Substitutions in a minibinder against a DUF2089 domain-containing protein

The target was a DUF2089 domain-containing protein from Thermotogaceae.

Target sequence: MEMSSKCPLCGGNVVVTSFKCTECGSKVEGQFTLNEFSSLSKQDLDFLREYLKNRGNLTKVAEKLGISYPTAHSYFNRLLRNLGYISSEEEKERVSSISEVLNKLESGEYDFSMALSILKKEVRGK

Starting binder sequence: NSEEDNQILKEIVALLANSPGDLARSRRIMRILMQFVRELMKTASPEHRRDILRHKRMGEDVLREIEANN

Structure prediction before any mutation:
């Protein structure tokens, strides 16, 4: 049975106070925290496993899981959010801002030099 | 500077990957990526050129996978 990073009674975070080595039998006592991967749902963990097996190729992950590429991309972003590596609001704002600049470049409202300058400010501001 | 350029290219590649089910949009973003690659290559040092080309290849790989699934 896999250990959860969440208390089964209240949902709070857990600390591991002891473990036993299966090779030498030693019992080790202390205060050990679990990392962010230990709190992943089965769905997120299974997706992460497929992602790694396919060396980060989301198209192959989508094929293996029988889902569309956009759905696989959405699952990958959910995984990143649940790991705490990105925020929903930060991701949406960044994508929208960059998309706006690229649209203006394509329409001719911005030339390349202007688009580059604006994108550099976006990168610096983050 | 080259770090800013690399981050910009990385953001465009990420935007390309976030183009679900819209092949025309994906191809448009790839054309824009190629424009950035061409312009940045004009003044890039040899080491920076390697990084620019790496991001170009990443974008090409993403588009190829999108096309294969449409």
């Amino acid at each position: 049975m896999e250990m959860s990073s969440k208390c089964p009674l209240c949902g709070g975070n857990v600390v591991v106070t002891s473990f036993k080595c299966t090779e030498c039998g030693s019992k080790v006592e202390g205060q050990f925290t679990l990392n962010e991967f230990s709190s992943l749902s089965k769905q997120d963990l299974d997706f992460l496993r497929e992602y790694l097996k396919n060396r980060g190729n989301l198209t192959k992950v989508a094929e293996k899981l029988g889902i569309s590429y956009p759905t696989a991309h959405s699952y990958f972003n959910r995984l990143l959010r649940n790991l705490g590596y990105i925020s929903s609001e930060e991701e949406k704002e960044r994508v929208s801002s960059i998309s706006e600049v690229l649209n203006k470049l394509e329409s001719g409202e911005y030339d390349f030099s202007m688009a580059l300058s604006i994108l550099k400010k976006e990168v610096r501001g983050k | 500077n080259s770090e800013e350029d690399n981050q910009i290219l990385k953001e465009i590649v990420a935007l390309l990957a976030n183009s679900p089910g819209d092949l025309a949009r994906s191809r448009r973003i790839m054309r824009i990526l190629m424009q950035f690659v061409r312009e940045l290559m004009k003044t890039a040092s040899p080491e920076h050129r390697r990084d620019i080309l790496r991001h170009k290849r990443m974008g090409e790989d993403v588009l190829r996978e999108i096309e294969a699934n449409n």

Every structure and binding outcome here was computed, and none was measured.

1. The starting design was the first template, meaning the best design so far, and it received E4D+K56A. Binder Glu4, in helix 1, lay against target Lys120 and formed a salt bridge with Arg124, while Lys56 in helix 3 had no steady contact. Predicted binding was preserved, and the template stayed as it was. Asp4 kept the same partners, so a shorter acid apparently still reached this basic patch.

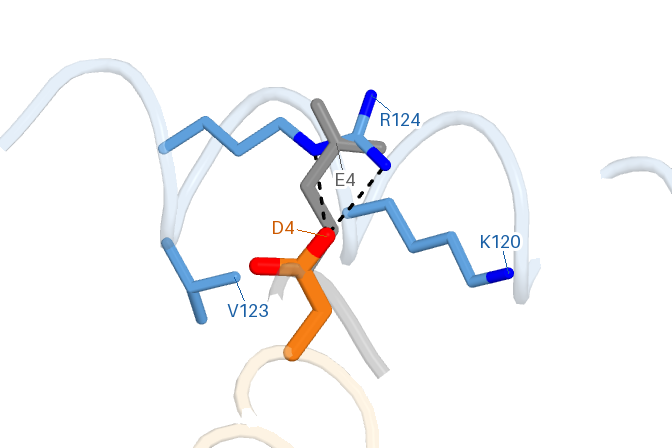
E4D beside target Lys120, Val123 and Arg124, with the old side chain gray, the new one orange and target residues blue. Only one of the repeated predictions is pictured each time, with dashes for its possible hydrogen bonds; a bond that most other predictions lack is treated as absent in the text.

2. E4Y+D5Y replaced the helix 1 acids that paired with target Arg124 and Lys120, respectively. The variant was likely a poorer binder than the template and was dropped. It could not be placed reliably on the target. Tyrosine cannot form salt bridges, which suggests that the negative charge mattered, although the two substitutions were not separated.

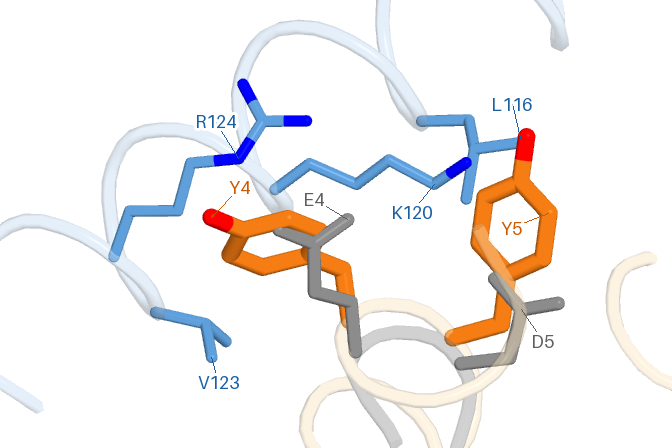
E4Y+D5Y laid onto the template's pose, near target Lys120, Val123 and Arg124.

3. F36R changed the helix 2 phenylalanine nestled among target Leu102, Leu105, Phe112, Leu116 and Leu119. Following this substitution, the complex was predicted to be less stable, so Phe36 stayed. No dependable pose emerged. Burying a charge among leucines and an aromatic ring is costly, and that probably explains the loss.

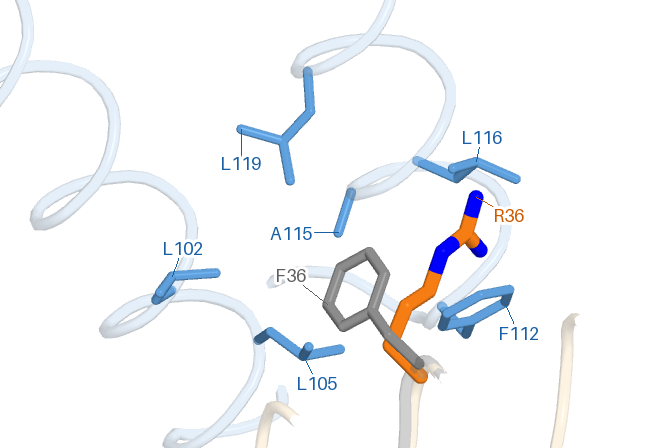
F36R laid onto the template's pose, among target Leu102, Leu105, Phe112, Leu116 and Leu119.

4. L40A trimmed a helix 2 leucine that rested on target Leu116. The computed binding call was no change, and Leu40 was retained. Ala40 made no steady contact, and the salt bridge from binder Arg31 to target Glu106 disappeared. Meanwhile, binder Leu15, Ile32 and Gln35 picked up target Leu102, Leu105 and Phe112, respectively, which may have compensated.

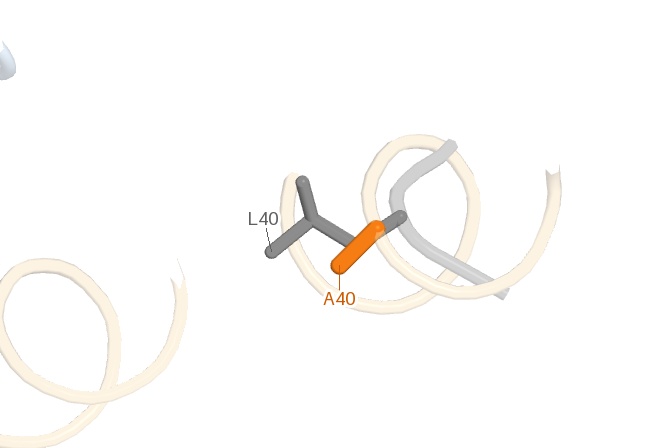
L40A, with the old binder laid onto the new pose and no target residue near enough to draw.

5. I66L altered a helix 3 residue with no steady target contact. It appeared to have no effect on predicted binding and was not kept. Leu66 only grazed target Pro70, presumably too lightly for this exchange of similar side chains to matter.

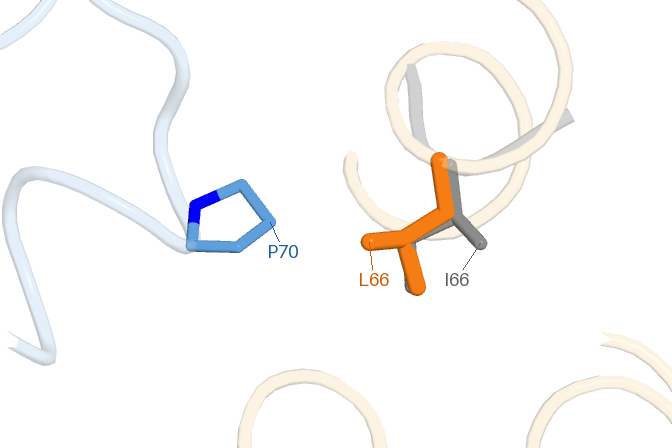
I66L near target Pro70, with the old binder laid onto the new pose.

6. R28I+E39M made two charged helix 2 residues hydrophobic. Arg28 had formed a salt bridge with target Glu106, and Glu39 had leaned on target Phe112. Modelled binding was impaired, and the template stood. The variant's position was uncertain. Losing the charge partner of Glu106 is a plausible cause, but Met39 could also have contributed.

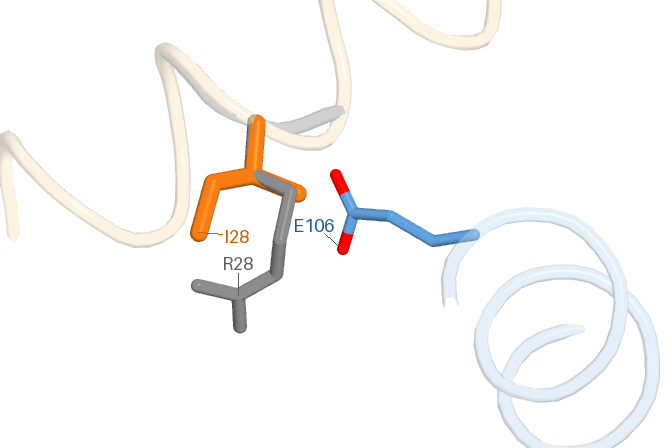
R28I laid onto the template's pose, beside target Glu106.

7. N18F+E65L changed Asn18 in helix 1, which brushed target His73 and Val95, and Glu65 in helix 3, which had no steady partner. The predictions made this a poorer binder than the template, and it was set aside. With no trustworthy pose, the contacts offered no explanation. A phenyl ring may have been too bulky at position 18, though neither substitution was tested alone.

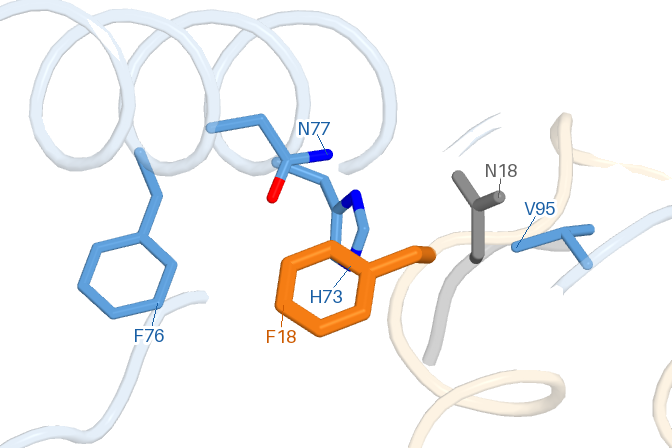
N18F laid onto the template's pose, near target His73, Phe76, Asn77 and Val95.

8. P20F replaced a proline in the loop after binder helix 1, where it had no lasting contact with the target. The modelled complex was about equally stable, and Pro20 remained. Phe20 found no steady partner either, so the added hydrophobic surface seemed to go unused.

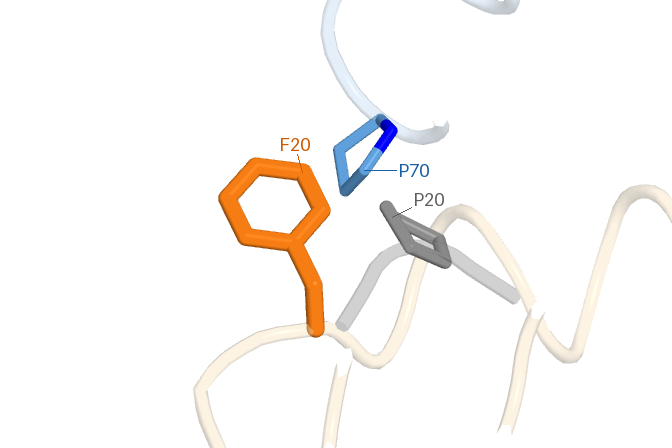
P20F shown with target Pro70.

9. I8E+N18H changed two helix 1 residues. Ile8 had sat against target Leu119 and Lys120, while Asn18 had only skimmed target His73 and Val95. The predicted binding call was a loss, and neither substitution was carried forward. No reliable pose was found. Glutamate may have suited Leu119 and the aliphatic stem of Lys120 poorly despite the lysine's charge, but a cost from His18 could not be excluded.

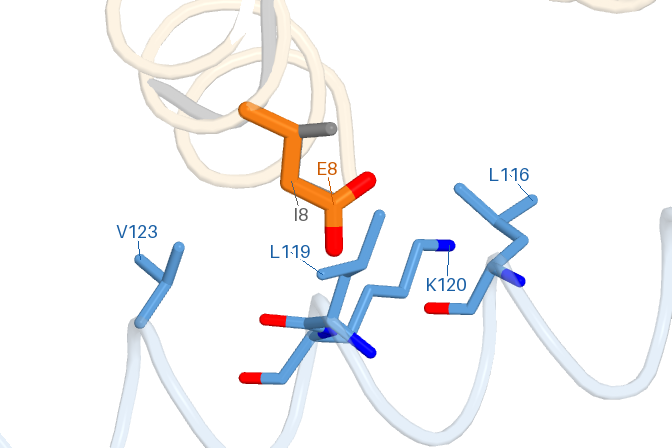
I8E laid onto the template's pose, near target Leu116, Leu119, Lys120 and Val123.

10. G21Y+F36Y put tyrosine in place of a loop glycine with no steady contact and of Phe36, which occupied the target's hydrophobic patch around Leu102, Phe112 and Leu119. The pair appeared to impair predicted binding and was discarded. The binding geometry was again uncertain. A buried hydroxyl at position 36 could have been unfavorable, in line with step 3, or the loop may have needed glycine's flexibility.

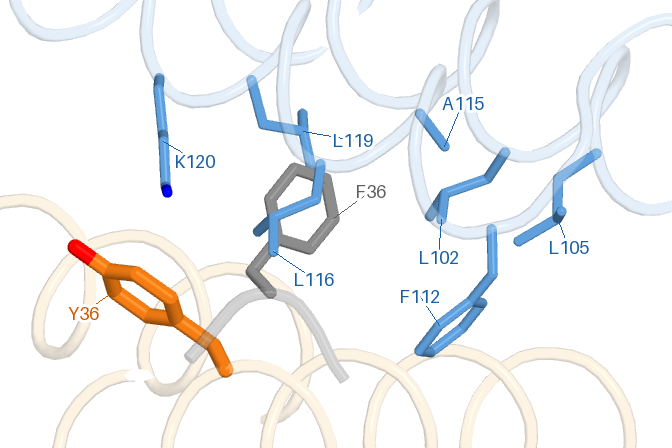
F36Y among target Leu102, Leu105, Phe112, Leu116 and Leu119.

11. D5E added a methylene to the helix 1 acid that formed a salt bridge with target Lys120. Predicted binding was greatly improved, and this variant became the template. Glu5 kept the salt bridge and also lay along the lysine. Elsewhere, binder Glu4 gained contact with target Val123, while binder Phe36 lost target Leu116. The extra reach probably let the acid pair its charge and pack closely at the same time.

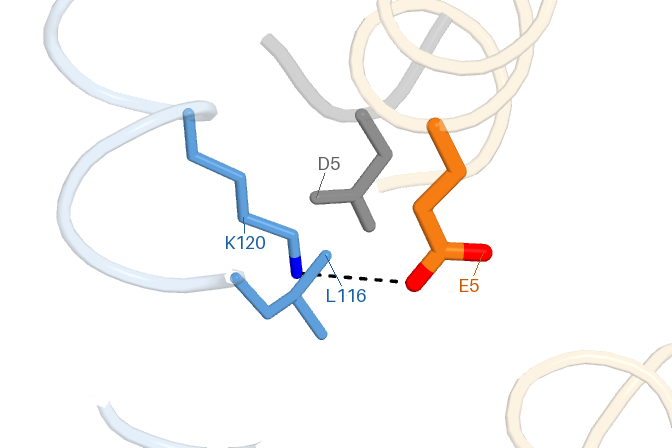
D5E beside target Leu116 and Lys120.

12. N18Q lengthened the helix 1 amide, which had no steady contact in the new template. The variant was expected to bind on par with that template and was not adopted. Gln18 just reached target Ser74, Glu91 and Val95, apparently too loosely to add anything.

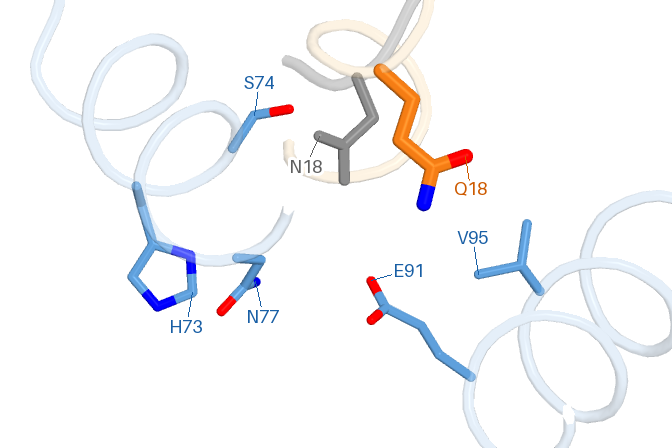
N18Q near target Ser74, Glu91 and Val95.

13. A14V enlarged a helix 1 alanine that had no steady target contact. Following the substitution, the complex was predicted to be more stable, and Val14 joined Glu5 in the template. The valine settled against target Tyr69 and His73, probably filling space beside their rings that alanine could not. Binder Lys10 also gained a hydrogen bond to target Thr59 and contact with Tyr69, while binder Glu65 lost its contact with target Ser68.

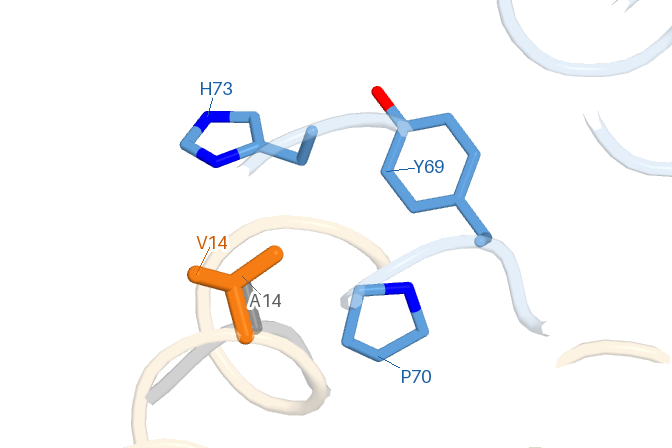
A14V near target Tyr69, Pro70 and His73, with the old binder laid onto the new pose.

14. I12V+I32Y changed two isoleucines near target Leu102. Ile12 in helix 1 had touched it lightly, and Ile32 in helix 2 had rested against it. The computed call was a large loss, so both isoleucines stayed. Val12 had no steady contact, while Tyr32 met target Leu105 and Glu106 and hydrogen-bonded to the Glu106 backbone. Binder Phe36 regained target Leu116, but binder Arg28 lost a hydrogen bond to target Asn103, and binder Leu40 lost target Phe112. The new interactions apparently did not repay these losses and the reduced packing around Leu102, though neither substitution could be blamed alone.

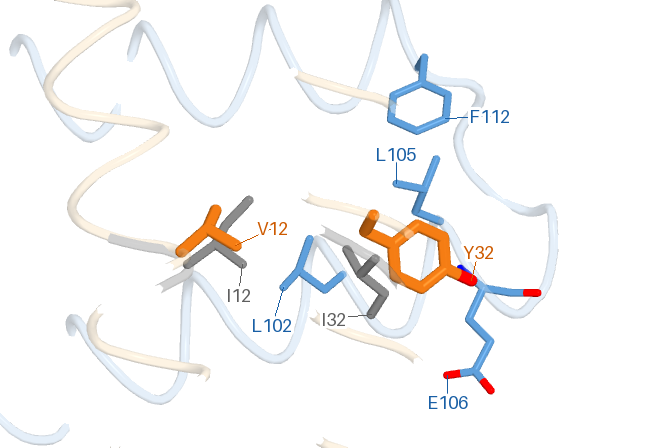
I12V+I32Y near target Leu102, Leu105, Glu106 and Phe112.

15. N18Q+I29Y changed one residue in helix 1 and one in helix 2, neither in steady contact with the target. The pair appeared to improve predicted binding, and both entered the template. Tyr29 reached target Leu102, Gln18 brushed target Val95, and binder Ile32 added contact with target Glu106. Because N18Q alone had been neutral in step 12, the aromatic ring covering Leu102 was the likelier cause, although that earlier comparison lacked Val14.

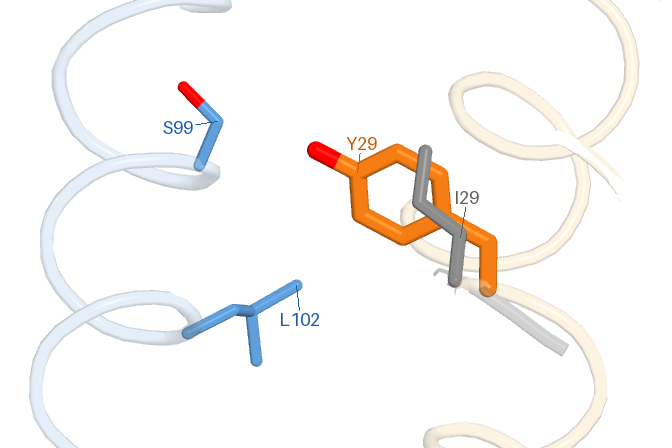
I29Y beside target Ser99 and Leu102.

16. V13A shortened a helix 1 valine that sat against target Pro70. Modelled binding was impaired, and Val13 was kept. Ala13 made only glancing contact with the proline, and although binder Val14 now met that ring, it did not make up the difference. The valine's branched side chain probably gave the nonpolar ring better cover.

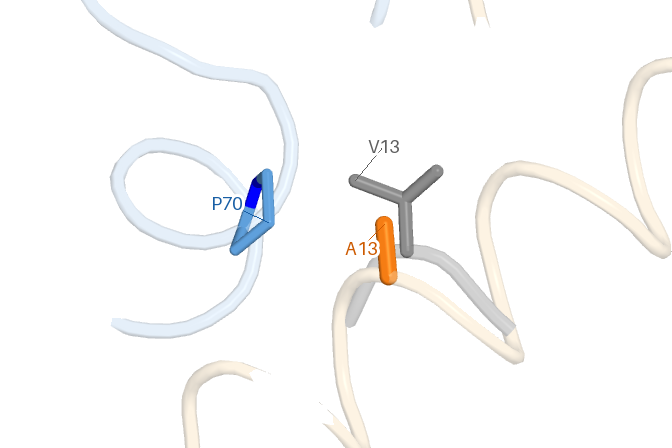
V13A beside target Pro70.

17. E4D was tried alone, with Glu4 now lying against target Lys120 and Val123 and paired with Arg124. Predicted binding was on par with the template, which kept Glu4. Asp4 held those interactions and also packed against Arg124. As in step 1, charge seemed to matter more than length here, unlike at neighboring position 5.

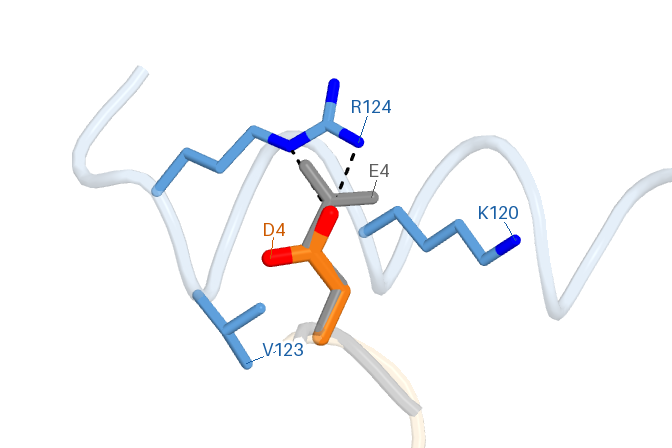
E4D near target Lys120, Val123 and Arg124.

18. V62A trimmed a helix 3 valine that also rested on target Pro70. The resulting complex was predicted to be much less stable, and the substitution was dropped. Ala62 had no steady contact, and binder Lys10 lost its hydrogen bond to target Thr59, although binder Met58 gained contact with that threonine. Val62 probably both covered the proline and helped hold the binder in position over this part of the target.

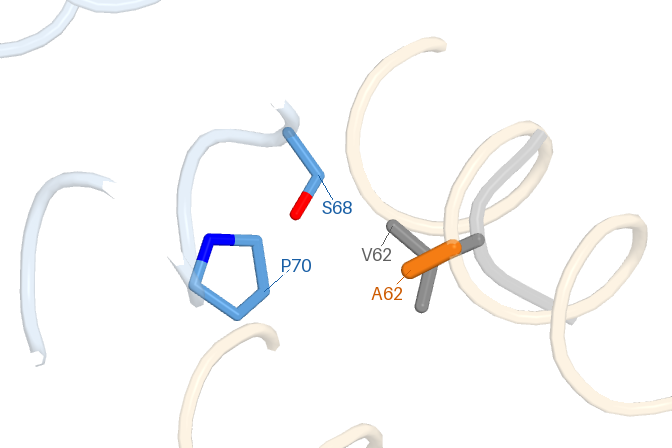
V62A near target Ser68 and Pro70.

The best design overall was the template from step 15, carrying D5E+A14V+N18Q+I29Y. It was predicted to bind far better than the starting design, and its interface was modelled with confidence.

Final binder sequence: NSEEENQILKEIVVLLAQSPGDLARSRRYMRILMQFVRELMKTASPEHRRDILRHKRMGEDVLREIEANN

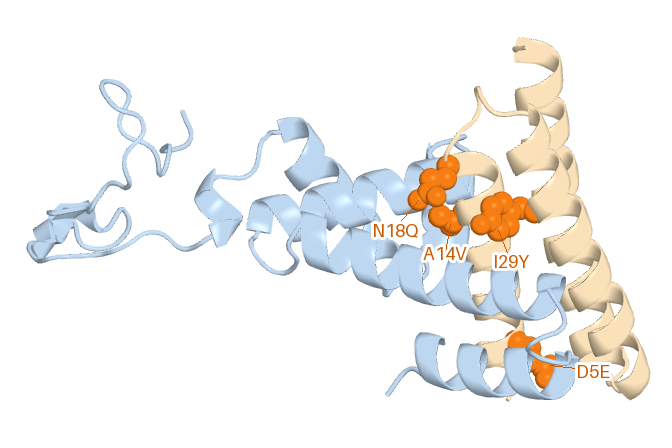
The whole final complex, with the target pale blue, the binder pale orange and side chains that differ from the start shown as orange spheres.

Taken together, the predictions favored acids at the start of binder helix 1, facing target Lys120 and Arg124. Position 4 accepted either aspartate or glutamate, while position 5 did much better with glutamate. Nearby, binder Ile8 supplied nonpolar contact with target Leu119 and Val123, and binder Glu11, which was never varied, paired with target Arg94.

Along helix 2, they favored hydrophobic cover for target Leu102, Leu105, Phe112 and Leu119, with phenylalanine at binder position 36, isoleucine at 32 and probably tyrosine at 29. Binder Arg28 bordered this patch, engaging target Asn103 and Glu106. Around target Tyr69, Pro70 and His73, valine outperformed alanine at binder positions 13, 14 and 62, each shown by a single substitution.

The clearest things to avoid for predicted binding were arginine at position 36 and smaller side chains against target Pro70. Paired substitutions also argued, less directly, against removing the charges at binder positions 4, 5 and 28, putting an acid at 8, or placing tyrosine at 32 or 36. Substitutions that at most grazed the target, as at positions 20 and 66, brought no predicted gain on their own.